Interviewer: What surface of the target does this binder cover?

Designer: The target is cobalt-precorrin-5A hydrolase. The binder, a 70-residue miniprotein, lays two helices across a patch formed by helices, a strand and loops, where exposed nonpolar side chains sit among charged ones. Every structure and outcome here is a computer prediction, unconfirmed by experiment.

Interviewer: The target sequence is: MTAISTAPTLVVGLGCQRGCPASTLRALLDQALQAHNIELRAIRALASLDLKRDEPGLLELAEQLALPLTLFNSTQLATYEPHLSHHSQIAFERTGCYGVAESAALALAEQLAQTPARLLILRQKYGQATLALASSA

The starting binder, our first template, is: MLSRALLAYVYALVQFFLRIFRVYGRRSRRARRIFEDYLEAAFEREGFSEEERREIAEELERLLRRELRR

A model of the two together, with the target as the first chain:
């Protein structure tokens, strides 16, 4: 039996405006992890919305961290609407998703762990970037 | 045989590497370096045995070849 760690599966969900630099995403990530005493090494993967597939900052961040980036469509993320801490009408109008960072984090954490996920870091915003972190055991 | 959790992880890696190859081209030295670095980091982070690493790498290569034929 392969031992995937017994530690919880931690996933960072990311949202961004067009052209958001990787440095902005990284600063937000570092700040959020520090504030919650979570080591970067504990993060299993990154998640976002499929409309962000061509954002170079997201790809650059994933490369810097050597973490996979999984993209979900808005239909997949809509399942998580009841679990969001905040429902942004502007985000919904632009993307079809009320909260990309939180929804994507929950979706991927649940997918990787095959068990329900919960938010450990609620939506944080810095400049053009948003971030959330989900945990699934 | 890969567990459901490991299979889910492999599929996430496949999706990500397909994007890398699309961005940089499947023959790009940069794409190959990124692929190799990601695998090494992932294997270190997860603590897979040598046999598990071989099985995962083989499954990834097979799935990527299948997807890139399209």
């Amino acid at each position: 039996m392969t031992a995937i760690s017994t530690a919880p599966t931690l996933v960072v969900g990311l949202g961004c405006q067009r052209g958001c630099p990787a440095s902005t995403l990284r600063a937000l990530l570092d700040q959020a992890l520090q504030a919650h005493n979570i080591e970067l090494r504990a993060i299993r993967a990154l998640a976002s919305l499929d409309l962000k597939r061509d954002e170079p900052g997201l790809l650059e961040l994933a490369e810097q961290l050597a973490l996979p980036l999984t993209l979900f469509n808005s239909t997949q993320l809509a399942t998580y609407e009841p679990h969001l801490s905040h429902h942004s009408q502007i985000a919904f109008e632009r993307t079809g998703c009320y909260g990309v960072a939180e929804s994507a984090a929950l979706a991927l954490a649940e997918q990787l762990a095959q068990t329900p996920a919960r938010l450990l870091i609620l939506r944080q915003k810095y400049g053009q970037a948003t971030l959330a972190l989900a945990s699934s055991a | 045989m890969l567990s459901r959790a490991l299979l889910a992880y492999v599929y996430a890696l496949v999706q990500f590497f397909l994007r890398i190859f699309r961005v940089y081209g499947r023959r790009s030295r940069r794409a190959r370096r990124i692929f190799e670095d990601y695998l090494e980091a992932a294997f270190e982070r997860e603590g897979f045995s040598e046999e598990e690493r071989r099985e995962i790498a083989e499954e990834l290569e097979r799935l990527l070849r299948r997807e890139l034929r399209r």

How do they meet?

Designer: The binder's first helix runs past target L59, A62, P68, L69 and L71, and reaches R44 and L112. Its second helix faces target E63, A66, L67 and R44. Each round mutates the template, meaning the best binder so far.

Interviewer: Round one is A42→I, in the second helix, where alanine makes no steady contact with the target. What happens?

Designer: It ranks worse, and the model cannot place the binder reliably. That leaves no contacts to explain the result, and the template stays.

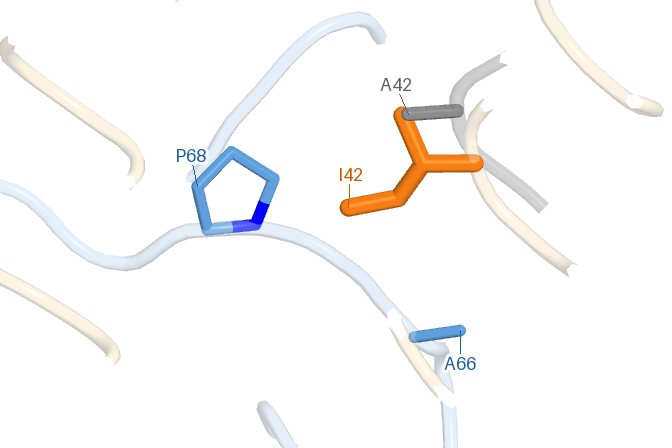
A42→I near target A66 and P68, with the old side chain gray, the new one orange and target residues blue. Each close-up shows one of several predicted models, with close polar atoms joined by dashes; some don't hold up in repeat predictions, and the text doesn't count them.

Interviewer: Next is R19→L in the first helix. The arginine rests against target L71.

Designer: This outperforms in silico and becomes the template. L19 meets target L59 instead, while binder F16 and I20 lose touch with that residue. Binder R22 gains a salt bridge to target D54, though it also nears the like-charged R53. Leucine probably suits this nonpolar spot better than a charged side chain.

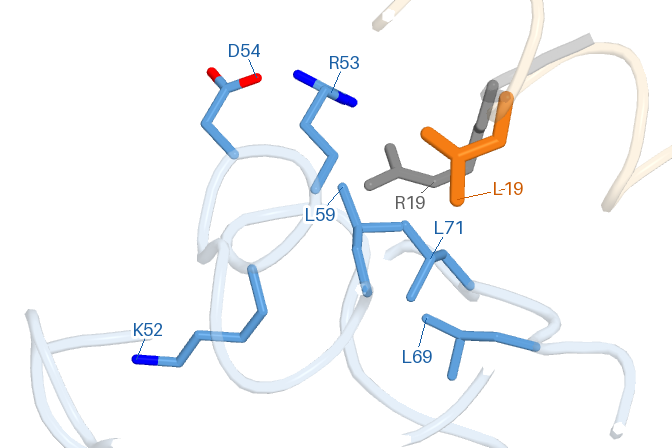
R19→L with target K52, R53, D54, L59, L69 and L71.

Interviewer: What about F16→I? That ring sits against target A62, P68 and L69.

Designer: The calculation strongly disfavors it, and no dependable binding arrangement emerges. A shorter, branched side chain presumably cannot cover the surface that the flat ring spans. F16 stays.

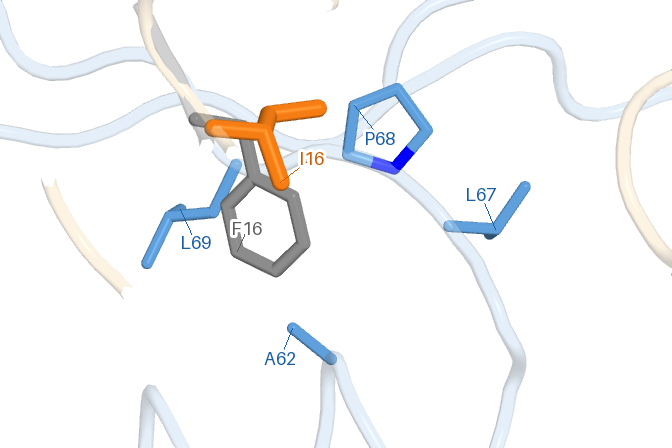
F16→I, laid onto the earlier design's pose, with target A62, L67, P68 and L69.

Interviewer: Round four returns to A42→I, now with L19 present. The alanine still has no lasting target contact.

Designer: This time it ranks far better and is carried forward. I42 has no lasting contact either, but binder Y9 gains a hydrogen bond to the target's R44 backbone and touches P68, and binder Y38 bonds to the L67 backbone. Binder R45 and E46 stop leaning on target L67 and R44, respectively. Isoleucine may act indirectly, by adjusting how the helices sit. Evidently a mutation's effect can depend on the rest of the binder.

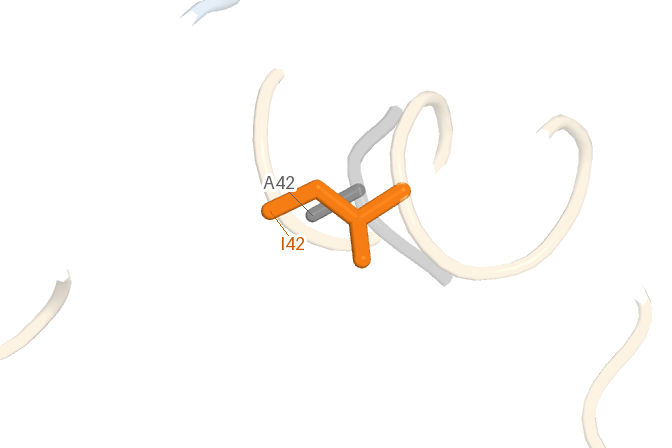
A42→I, with no target residue close enough to be drawn.

Interviewer: Then comes V23→N, replacing a first-helix valine that touches target L59.

Designer: Computed binding goes down, so valine stays. N23 still touches L59 and adds a hydrogen bond to the target's R53 backbone, but binder Y38 loses its bond to the E63 backbone. The new bond probably does not repay putting a polar amide against a leucine.

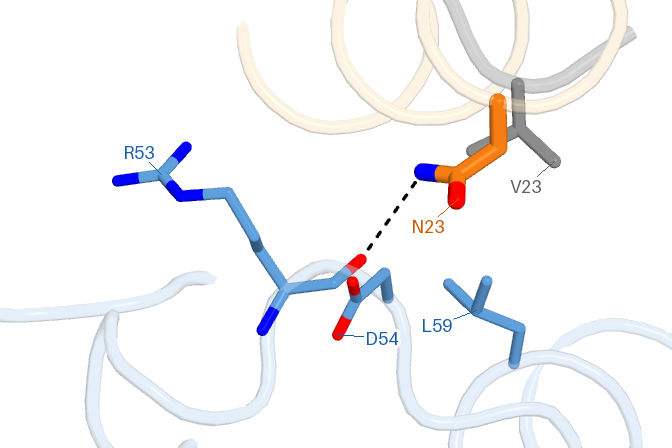
V23→N with target R53, D54 and L59.

Interviewer: And Y9→G? The tyrosine contacts target I4, R44, P68 and L112, and hydrogen-bonds to the R44 backbone.

Designer: By the model, this variant is far less likely to bind, and its position on the target is uncertain. Glycine removes both ring and hydroxyl and tends to loosen helices, any of which could contribute. The template keeps Y9.

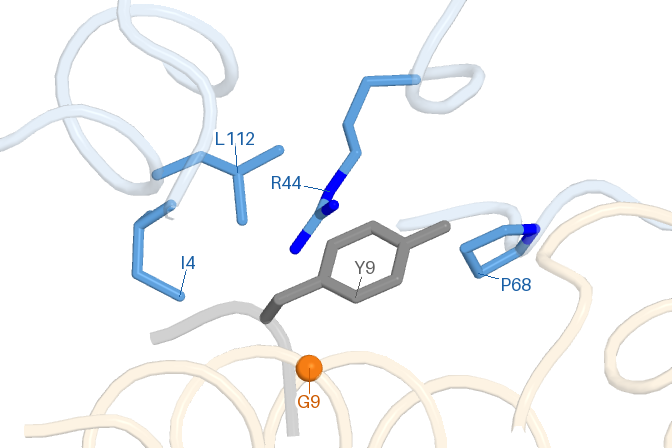
Y9→G with target I4, R44, P68 and L112.

Interviewer: A turn earlier in that helix is A5→Y. The alanine only grazes target I4 and L112.

Designer: It underperforms badly in silico and is dropped. Y5 lies against target A113 instead. Perhaps the ring is too large for the space alanine occupies, although the contacts alone don't explain so large a fall.

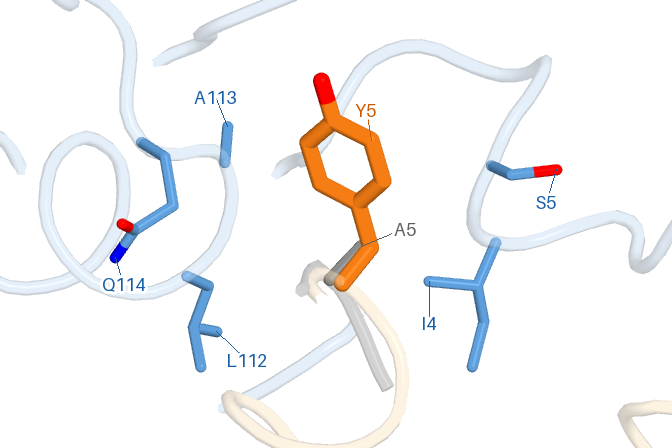
A5→Y with target I4, S5, L112, A113 and Q114.

Interviewer: How does V23→F fare, at the valine beside target L59?

Designer: It ranks far worse, leaving the template unchanged. F23 still meets L59, but the distant binder Y9 loses its hydrogen bond to the target's R44 backbone. That suggests a rigid, bulky ring here shifts the whole helix.

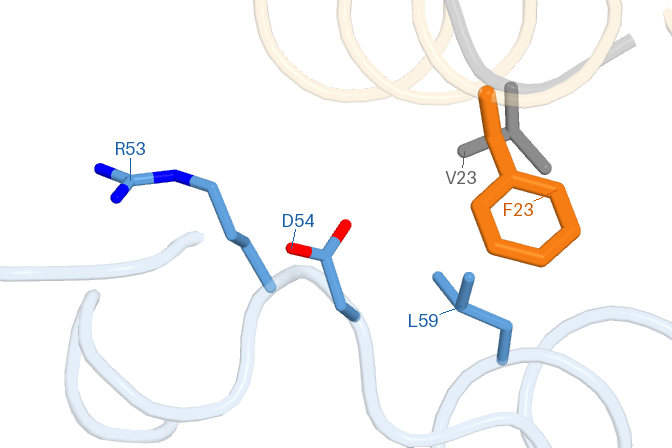
V23→F with target R53, D54 and L59.

Interviewer: Round nine is L6→Y. This first-helix leucine rests on target I4.

Designer: Computed binding drops sharply, so L6 remains. Y6 merely brushes target T2, A3 and I4, while binder Y9, E46 and F48 all lose contact with I4. The larger side chain may displace the start of the target chain from its resting place.

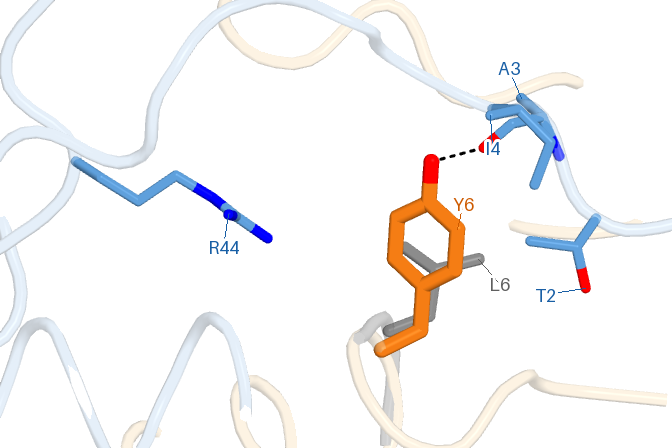
L6→Y with target T2, A3, I4 and R44.

Interviewer: In the second helix, R45→Q changes an arginine that lightly touches target R41, I43, R44, A66 and L67.

Designer: It is heavily disfavored by the calculation, which finds no trustworthy placement, so arginine stays. Its reach or charge may matter, but such faint contacts don't account for the size of the effect.

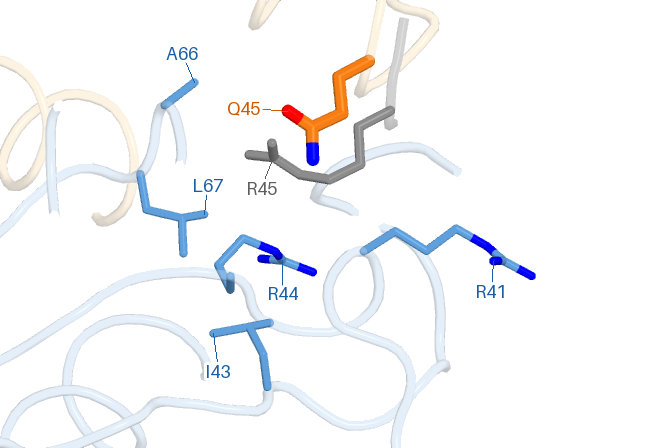
R45→Q with target R41, I43, R44, A66 and L67.

Interviewer: What of its neighbor, E46→N? The glutamate touches target I4 and forms a salt bridge with target R44.

Designer: The variant underperforms in silico and is set aside. N46 keeps the I4 contact but loses the salt bridge. That is the likely cost, since a shorter, neutral amide cannot balance the arginine's charge.

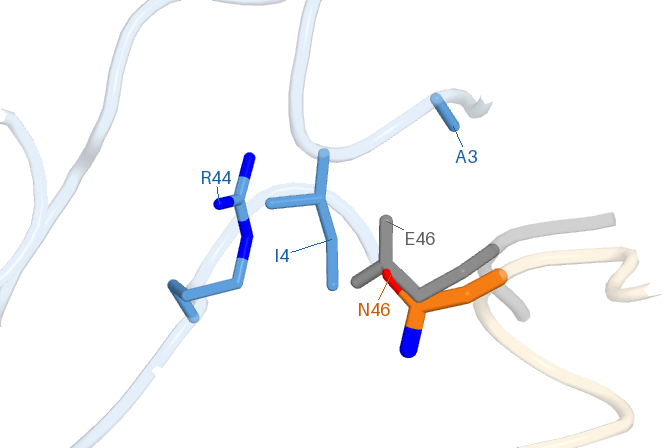
E46→N with target A3, I4 and R44.

Interviewer: Now Y38→N, also in the second helix. The tyrosine lies against target E63, A66 and L67 and hydrogen-bonds to the backbones of A62, E63 and L67.

Designer: Computed binding goes up a great deal, making this the new template. N38 keeps just the E63 backbone bond and the A66 contact, and binder I42 now reaches A66 too. Binder R22 moves away from the like-charged target R53, while binder R4 loses a hydrogen bond to target Q114 and Y9 leaves target I4. A compact polar residue may let the helix settle closer, so fewer contacts can accompany a better predicted fit.

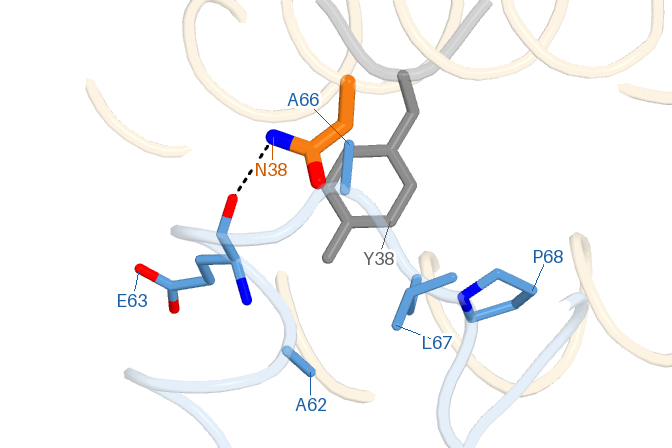
Y38→N with target A62, E63, A66, L67 and P68.

Interviewer: One turn back is I34→F, where isoleucine leans on target E63.

Designer: This ranks much worse and is not kept. F34 still touches E63, but binder Y24 loses its contact and hydrogen bond with that glutamate. Binder F16, which touches target L59 again in this template, loses that contact. The ring probably crowds its neighbors out of position.

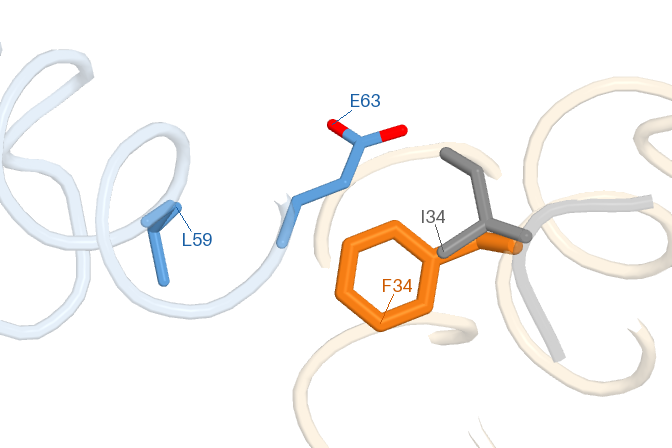
I34→F with target L59 and E63.

Interviewer: What does F16→Y do? The phenylalanine now covers target L59, A62, P68 and L69.

Designer: It ranks about the same, so the template holds. Y16 keeps A62, P68 and L69, loses L59, and hydrogen-bonds to the backbones of target A62 and E63. Binder Y9 and F48 gain contact with the start of the target chain, while I42 leaves target A66. Given isoleucine's result here, the aromatic ring seems to be what counts.

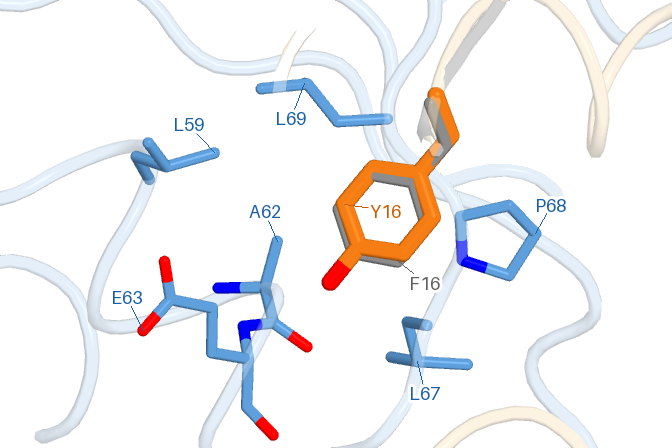
F16→Y with target L59, A62, E63, L67, P68 and L69.

Interviewer: R22→E reverses a charge in the first helix. The arginine currently has no persistent target contact.

Designer: Computed binding is essentially unchanged, and R22 stays. E22 forms a salt bridge with target R53, and binder R4 regains its bond to target Q114. A charge pair at the rim may be worth little because water competes for both partners.

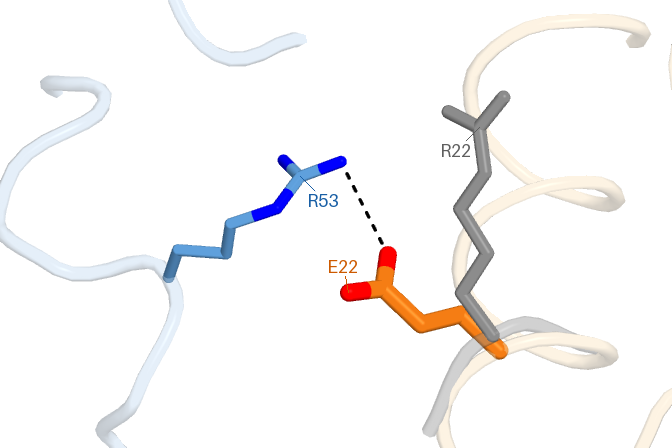
R22→E with target R53.

Interviewer: And I34→T, at the isoleucine next to target E63?

Designer: The calculation has no real preference, so isoleucine remains. T34 keeps the contact and adds a hydrogen bond to E63, while binder E46 sits more snugly against target R44. Considering phenylalanine's result, modest size appears more important here than polarity.

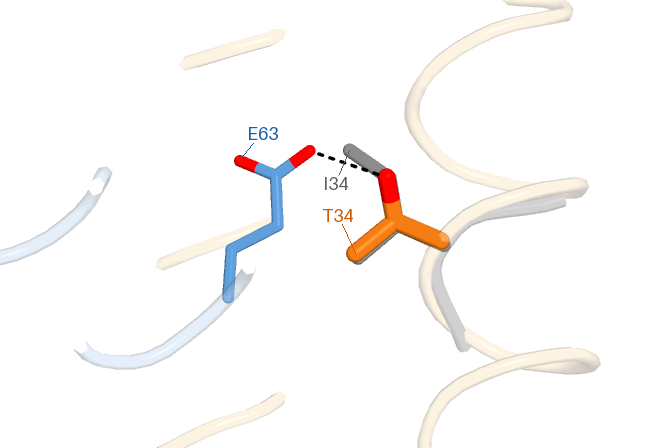
I34→T with target E63.

Interviewer: Round seventeen is V23→M, again changing the valine that meets target L59.

Designer: It performs comparably in silico and is not adopted. M23 keeps the L59 contact, and binder L19 additionally reaches target L69 and L71. Methionine is nonpolar and flexible, which may explain why it is tolerated where asparagine and phenylalanine are not.

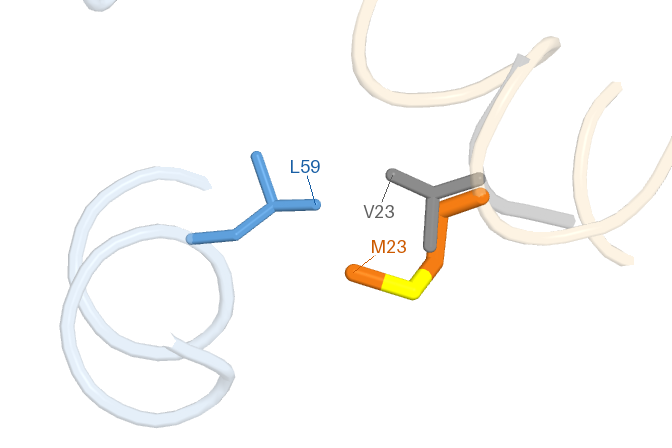
V23→M with target L59.

Interviewer: What about L13→H? This first-helix leucine lies against target P68.

Designer: The model rates it less likely to bind, so leucine stays. H13 still touches P68, and binder R30 gains a salt bridge to target E63. However, binder Y9 loses target P68, L112 and its bond to the R44 backbone. The more polar ring seems to unsettle that neighboring tyrosine.

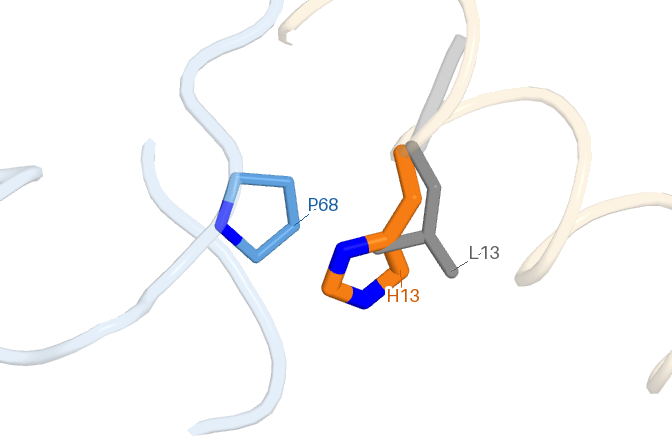
L13→H with target P68.

Interviewer: Which design is best overall?

Designer: The one carrying R19→L, A42→I and Y38→N. It ranks far better than the start and has a confidently predicted interface.

Its sequence is: MLSRALLAYVYALVQFFLLIFRVYGRRSRRARRIFEDNLEAIFEREGFSEEERREIAEELERLLRRELRR

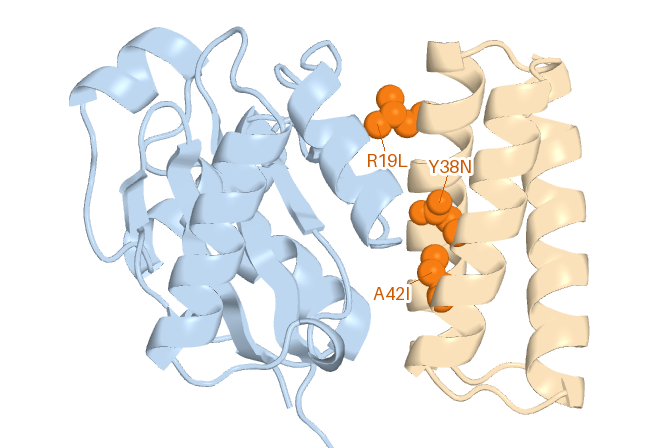
The whole final complex, with the target pale blue, the binder pale orange and the side chains that differ from the start as orange spheres.

Interviewer: So what does this target want from a binder?

Designer: The predictions favor a largely nonpolar first helix. Binder Y9 spans target R44, P68 and L112 and bonds to the R44 backbone. L13 covers target P68, and an aromatic ring at binder position 16, phenylalanine or tyrosine, lies over target A62, P68 and L69. Around target L59 they favor leucine at binder position 19 and valine or methionine at 23, alongside I20.

Near target E63, where binder Y24 makes a hydrogen bond, they favor compact side chains: isoleucine or threonine at binder position 34 and asparagine at 38. Isoleucine at 42 helps once L19 is present. Binder R45, which ends up bonded to the target's A66 backbone, is worth keeping, as is the salt bridge from binder E46 to target R44.

They disfavor the bulky rings tried at binder positions 5, 6, 23 and 34, the polar replacements at 13 and 23, and removing the ring at 9 or 16. An added hydrogen bond or salt bridge does not by itself improve computed binding, and fitting the surface without disturbing neighbors appears to matter more.